An arginine on a β-strand is the most distinctive residue of this site, offering a binder both a positive charge and a long aliphatic stem. It belongs to the target, a HicB-like antitoxin domain-containing protein from Chloroflexota, and the binder is an antibody Fv. Every structure and outcome here comes from computer prediction, with no measurement behind it.

Target: MNPKHYSMLIQWDPRDNIYVVTIPELAGCRTHGDTYEEAIKNALEVIELWIEDAQKAGEPIPQPTFAA

Starting Fv: VH: QVQLVQSGGEVKKPGASVKVSCKASGYTFKHLAISWVRQAPGQGLEWMGWINVGSGDTNYEQKFQGRVTMTTDTSTGTAYMELRSLTSDDTAVYYCARSLSPASERYTDLNFNVWGQGTTVTVSS VL: DIQLTQSPDSLAVSLGERATINCKSSQSLYYENLNDNELAWYQQKPGQPPKLLIYWGSNRYSGVPDRFSGSGSGTDFTLTISSLQAEDVAVYYCQQSYSSTLTFGGGTKVDIK

The predicted pose of the binder on its target:
Amino acid sequence: MNPKHYSMLIQWDPRDNIYVVTIPELAGCRTHGDTYEEAIKNALEVIELWIEDAQKAGEPIPQPTFAA
Amino acid sequence: QVQLVQSGGEVKKPGASVKVSCKASGYTFKHLAISWVRQAPGQGLEWMGWINVGSGDTNYEQKFQGRVTMTTDTSTGTAYMELRSLTSDDTAVYYCARSLSPASERYTDLNFNVWGQGTTVTVSS
Amino acid sequence: DIQLTQSPDSLAVSLGERATINCKSSQSLYYENLNDNELAWYQQKPGQPPKLLIYWGSNRYSGVPDRFSGSGSGTDFTLTISSLQAEDVAVYYCQQSYSSTLTFGGGTKVDIK
Repeated sequence: MNPKHYSMLIQWDPRDNIYVVTIPELAGCRTHGDTYEEAIKNALEVIELWIEDAQKAGEPIPQPTFAA
Repeated sequence: QVQLVQSGGEVKKPGASVKVSCKASGYTFKHLAISWVRQAPGQGLEWMGWINVGSGDTNYEQKFQGRVTMTTDTSTGTAYMELRSLTSDDTAVYYCARSLSPASERYTDLNFNVWGQGTTVTVSS
Repeated sequence: DIQLTQSPDSLAVSLGERATINCKSSQSLYYENLNDNELAWYQQKPGQPPKLLIYWGSNRYSGVPDRFSGSGSGTDFTLTISSLQAEDVAVYYCQQSYSSTLTFGGGTKVDIK
């Protein structure tokens, strides 16, 4: 599964002065960064880990929700 | 299986130190926070602190500040927690736990989805 | 520090009946910018590490049976087991991650009546 196929919602968090990335297709999958670029890089890595965790647990892996 | 594998139990005397290891296998380790949580016999869970594996940043609970050191070795995928100046009050099971989200001083949305099996540390007398 | 107070300390519930566990926070855990509550629930069986049940107040973690549900917002949270099973005998903990200093509730022991 290609991590770049999943959606990313990037939001500025003024409480913590960070960019928060939520991966809506993947339950509980969220990360952050000090810049857009760092947040996206971290999100791609967390997506890989999420998928690996699900595979090893024998849990289903959600498909990206936008099919085009 | 997704697991964190911890080092074996230890018996220590008051005043000694203990260093517990927590090894992740089968995935990239470098971008996660590892938390350490302990549980004294018959008691609840007590969070000790976390280390961000990628940055090496740590955040220790105030009670342990000055007595605890958390480190990582990314080449082996291992996190370490060292607790110094042990007393009988430090007798507990020590767990490592992982969340999907990296931790920082500014962002702590931590939901511990993977736990080690626990390491029993007994401080006698 | 954010204090989490669980109630009751223990309860006994007949098989197939509803079990209700409360967690009260000393301050709001609602994070309006992300529209969620930074509270998790864990199950711990004797001799085992905790297992994540609920994250963000009400979201069931992967593989968790649908009889477990989380509800509440702000300072008052509830874990509900809609039909207690024998394997649900455990201690349950709430945990907040709203603060950089994480805390757990004191635990609630659930037994079969």

Binder residues carry H: for the heavy chain or L: for the light chain and are numbered sequentially along each. Target residues, such as that arginine, R30, have no prefix. Each variant is built on and compared with the reference, the best design so far.

In the H:G26K + L:L34E variant, predicted recognition of the target about equals that of the starting design, which remains the reference. Position H:26, in CDR-H1, loses its backbone hydrogen bond to K56. The CDR-L1 glutamate keeps the leucine's packing on V20 and R30 and adds a salt bridge to R30, but lies near the like-charged D13. Attraction and repulsion may cancel.

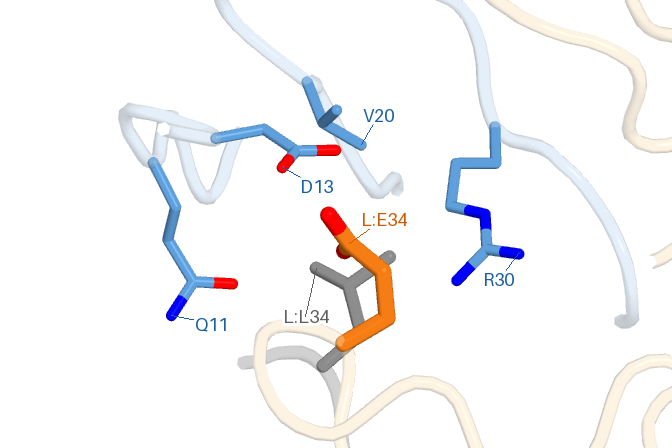
L:L34E beside D13, V20 and R30, with the old side chain gray, the new one orange and target residues blue. Each close-up shows one of several predicted models, with close polar atoms joined by dashes; only those that persist from model to model count as bonds in the text.

With H:G26H + L:L34E, predicted binding holds steady, and the reference stays. Histidine also gives up the bond to K56, and the glutamate again sits between R30 and D13. Changing from lysine to histidine at H:26 makes little apparent difference.

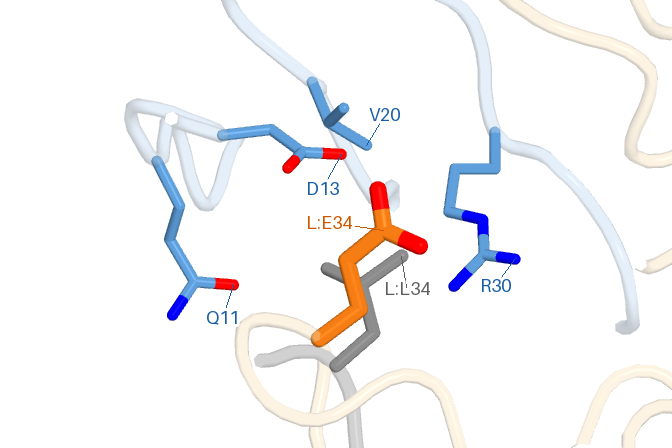
L:L34E among Q11, D13, V20 and R30.

Against the target, H:L100T + L:Y31W is predicted to perform on par with the reference, and is set aside. In CDR-H3, leucine rests on G28 and W50, whereas the smaller, polar threonine only grazes G28 and V46. In CDR-L1, tryptophan preserves the tyrosine's hydrogen bond to D13 and packing on D13 and R15, and also reaches V20. One chain may recover what the other loses.

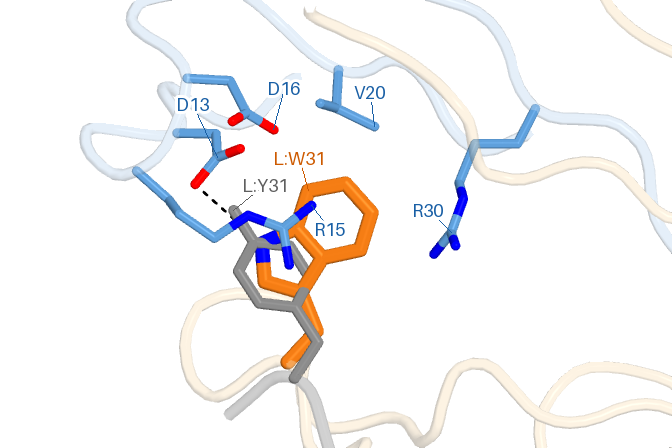
L:Y31W near D13, R15 and V20.

Modelled engagement of the target intensifies with H:S104T + L:Y31H, which becomes the reference. The compact histidine still hydrogen-bonds to D13 and lies against R15, while the CDR-H3 threonine loses the serine's hydrogen bond to H32. These changes do not explain the gain. It may come from new packing elsewhere: H:L100 on C29, H:P102 on H32 and L:W56 on T22.

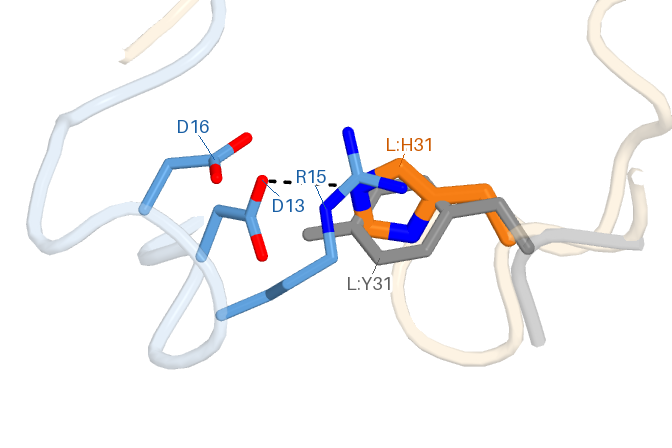
L:Y31H with D13, R15 and D16.

According to the prediction, H:L100I + L:N33H binds better than the reference, and both substitutions are carried forward. Isoleucine keeps the contacts with C29 and W50 and exchanges L49 for G28, so its branched shape may suit this nonpolar patch. The CDR-L1 histidine stays against P14 but lacks the asparagine's hydrogen bond to D13. H:T104 now bonds to H32, and the credit cannot be divided.

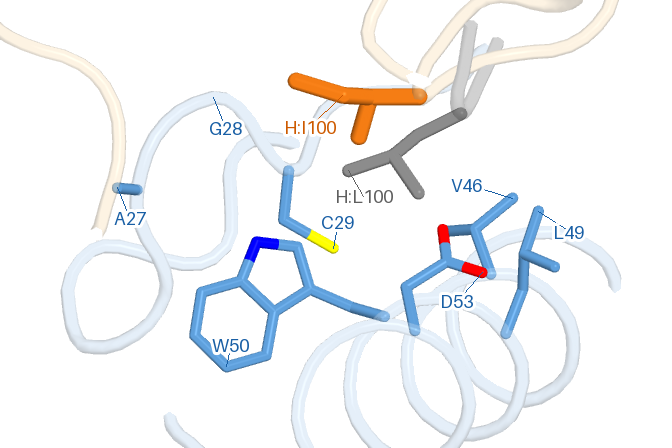
H:L100I amid G28, C29, L49 and W50.

Relative to the reference, H:R98L + H:S101T is expected to bind far worse and is dropped. The arginine at the base of CDR-H3 lies along L49 and forms a salt bridge with D53; leucine makes no lasting contact. Threonine preserves the serine's hydrogen bond to the R30 backbone, so the lost charge pair is the likelier cause, although H:I100 also slips off G28 and C29.

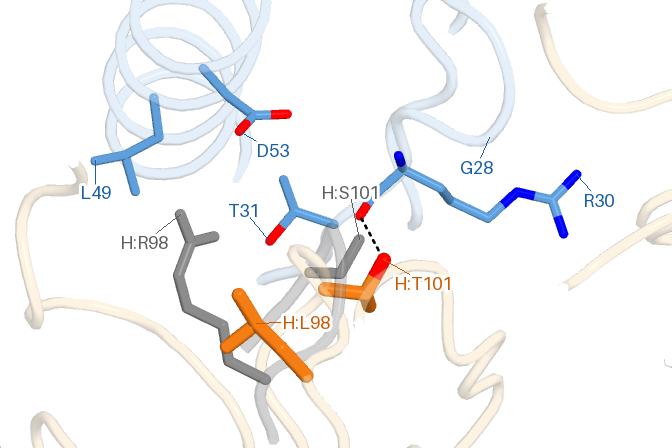
H:R98L and H:S101T with R30, L49 and D53.

In the H:Y107K variant, predicted recognition is about equal to that of the reference, which is retained. This CDR-H3 tyrosine covers I18, R30 and H32. Lysine packs on V20 and H32 and pairs with D13 and D16, at the price of approaching the positive R15. The salt bridges seem to compensate for the ring without surpassing it.

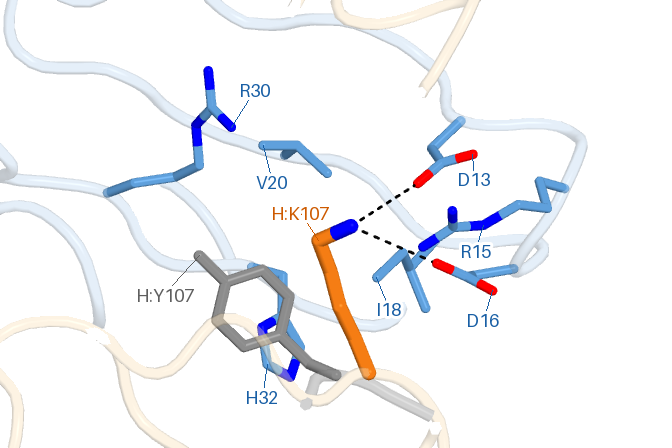
H:Y107K near D13, R15, D16 and H32.

With H:D109L + L:D36T, predicted binding improves, giving a new reference. Both aspartates, in CDR-H3 and CDR-L1, give up salt bridges to R30. Leucine now packs against that arginine and threonine brushes it, while H:Y107 gains a hydrogen bond to R30 and H:S101 one to T31. Burying a carboxylate means stripping away its water, so nonpolar contact may serve better here than a cluster of acids.

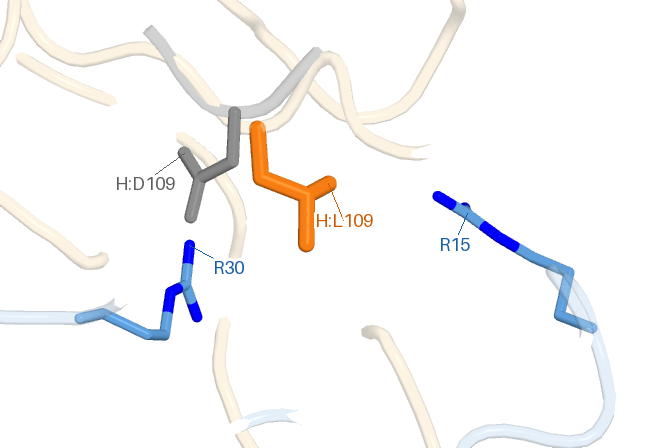
H:D109L beside R15 and R30.

Against the target, H:S101R + L:Y98W is predicted to perform far worse than the reference and is discarded. The long arginine abandons the serine's contact with T31 for a hydrogen bond to N42 and a salt bridge with E45. In CDR-L3, tryptophan leans on R15 but loses the tyrosine's backbone hydrogen bond to it. Contacts of H:I100, H:R106 and H:Y107 also disappear, suggesting that CDR-H3 is unseated.

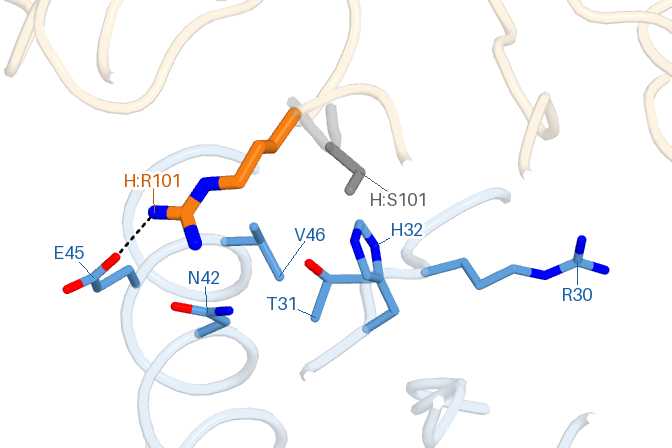
H:S101R with T31, N42 and E45.

Modelled engagement wanes sharply with L:L34S + L:Y98N, and the reference stands. In the reference, the leucine packs on Q11 and V20, and the tyrosine bonds through its backbone to R15. Replacing both with small polar residues plausibly removes supporting bulk, but the variant cannot be placed reliably on the target, so there are no new contacts to interpret.

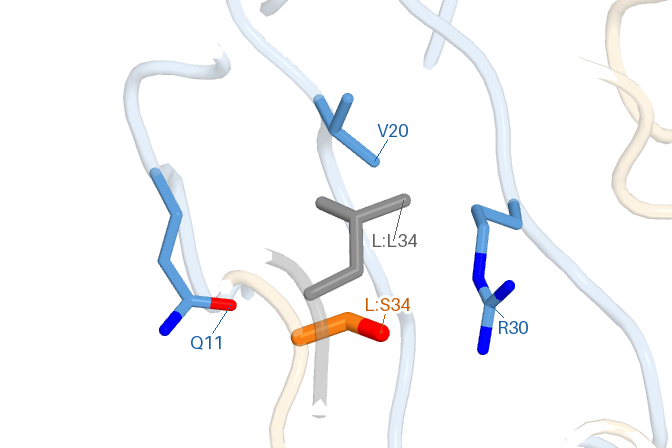
L:L34S with Q11, V20 and R30.

According to the prediction, H:N111I binds better than the reference and replaces it. This CDR-H3 asparagine has no stable target contact, and isoleucine only skims G28, too little to explain the result. An indirect effect on the loop is plausible: H:R106 gains packing on N17 and L:T36 a hydrogen bond to R30, although H:Y27 withdraws from L49, E52 and D53.

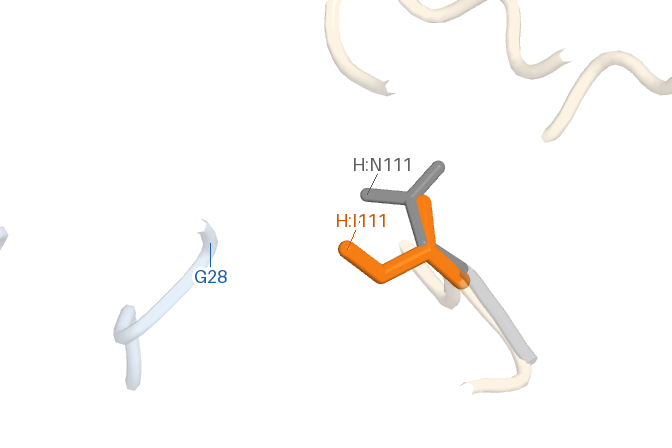
H:N111I next to G28.

Relative to the reference, H:Y107N + L:R60W is expected to bind worse and is not kept. Asparagine bonds to R15 but forfeits the tyrosine's packing on I18 and H32 and its hydrogen bond to R30. Position L:60, in CDR-L2, scarcely meets A27 either way. Since lysine was tolerated at H:107 earlier, the trouble may be short reach more than the missing ring.

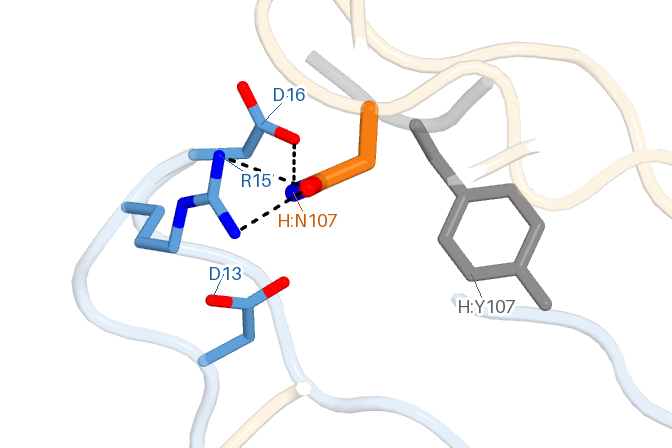
H:Y107N near D13, R15 and D16, with the old binder laid onto the new pose.

In the L:E38R + L:Y61Q variant, predicted recognition is far poorer than in the reference, which stays. The CDR-L1 glutamate forms a salt bridge with R30, and the CDR-L2 tyrosine rests on A27. No trustworthy binding arrangement emerges for the variant. Setting a positive charge opposite R30 is a likely cause, though the loss of the ring may contribute.

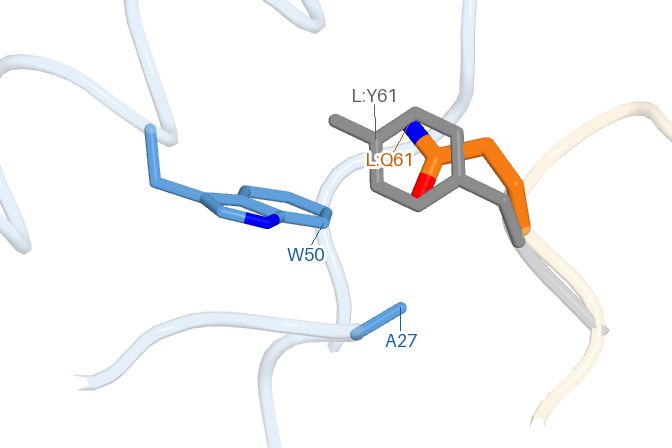
L:Y61Q near A27 and W50, with the variant laid onto the earlier design's pose.

With H:L32I + L:S62G, predicted binding weakens, and neither substitution is kept. The CDR-H1 leucine packs on L49, which isoleucine hardly reaches. The CDR-L2 serine lightly contacts A27, W50 and E59, and glycine retains only the touch on E59. Small losses of fit on both chains may add up.

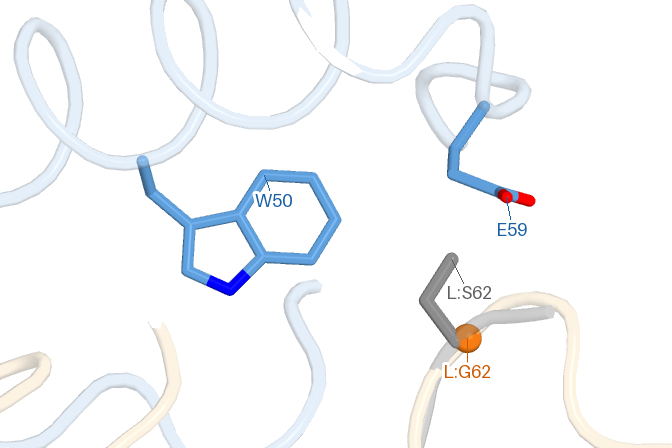
L:S62G beside W50 and E59.

Against the target, L:L34F + L:Y55F is predicted to perform far worse than the reference and is rejected. Phenylalanine at L:34 keeps Q11 and V20 and extends to D13. At framework position L:55, the ring still covers A27 and G28, but the hydrogen bond to the G28 backbone goes with the hydroxyl. That loss, or crowding at L:34, could be responsible.

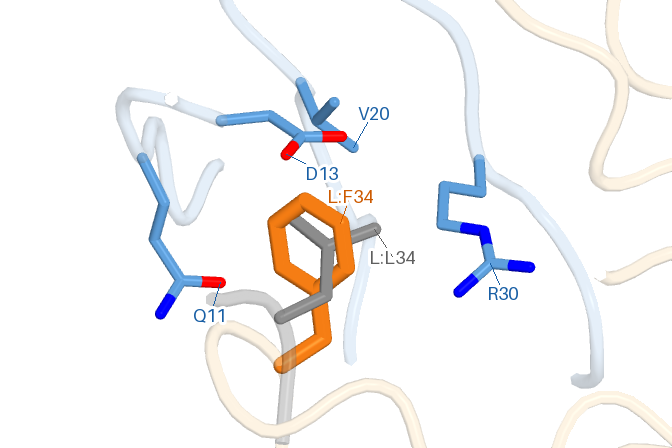
L:L34F among Q11, D13, V20 and R30.

Modelled engagement falls steeply with H:L109I + L:Y98R, leaving the reference unchanged. Isoleucine makes only glancing contact with R30, where leucine packs. The new arginine loses the backbone bond to R15 and brings a like charge close to it. Every variant that replaces L:Y98 fares badly, although each carries a second substitution that could share the blame.

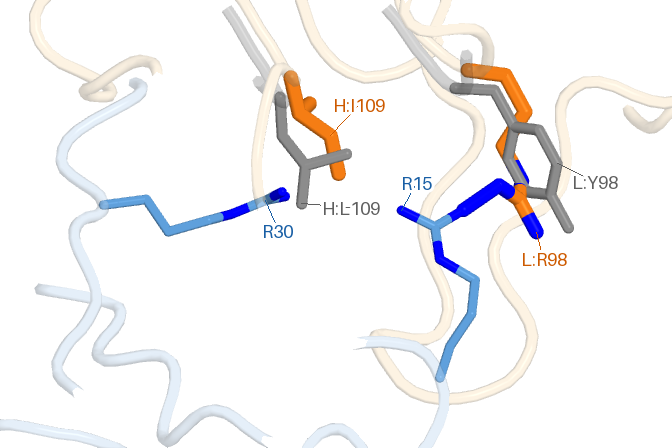
H:L109I and L:Y98R with R15 and R30.

According to the prediction, H:R106Y binds worse than the reference and is not adopted. This CDR-H3 arginine hydrogen-bonds to the backbone of D16 and N17, packs on N17 and I18, and pairs with D34. Tyrosine merely brushes D16, presumably because a rigid, neutral ring cannot reproduce the arginine's charge and spread of hydrogen-bond donors.

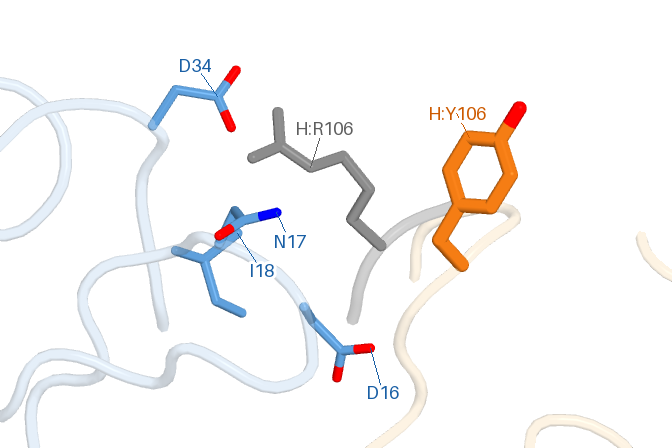
H:R106Y with D16, N17, I18 and D34.

The best design overall is therefore the reference established by H:N111I. It carries H:L100I + H:S104T + H:D109L + H:N111I + L:Y31H + L:N33H + L:D36T and is predicted to bind far better than the starting Fv, with a confidently modelled interface.

Final Fv: VH: QVQLVQSGGEVKKPGASVKVSCKASGYTFKHLAISWVRQAPGQGLEWMGWINVGSGDTNYEQKFQGRVTMTTDTSTGTAYMELRSLTSDDTAVYYCARSISPATERYTLLIFNVWGQGTTVTVSS VL: DIQLTQSPDSLAVSLGERATINCKSSQSLYHEHLNTNELAWYQQKPGQPPKLLIYWGSNRYSGVPDRFSGSGSGTDFTLTISSLQAEDVAVYYCQQSYSSTLTFGGGTKVDIK

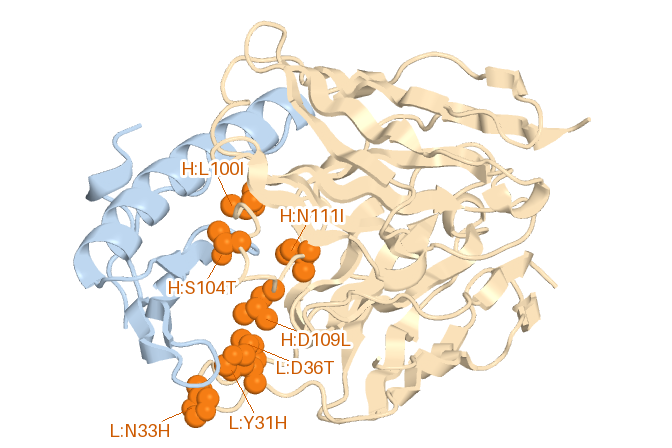
The final complex, with the target pale blue, the binder pale orange and side chains that differ from the start as orange spheres.

The predictions favor mixed chemistry around R30: an acid at L:38, leucine at H:109, and neutral hydrogen-bonding partners at H:107 and L:36. They favor arginines at H:106 and H:98, facing D34 and D53. Nonpolar contact comes from isoleucine at H:100 against C29, V46 and W50, and from leucines at H:32 against L49 and L:34 against V20, with isoleucine at H:111 probably helping indirectly. Small hydroxyl side chains at H:101 and H:104 suit T31 and H32, histidines at L:31 and L:33 suit the stretch from D13 to R15, and the tyrosines at L:55 and L:98 are best retained.

Because most substitutions come in pairs, preferences at individual positions remain largely inferences. Within that limit, the predictions discourage arginine at L:38 or L:98, where it faces a target arginine, bulk at H:101, a short side chain at H:107, and trading an established hydrogen-bond network for an extra salt bridge.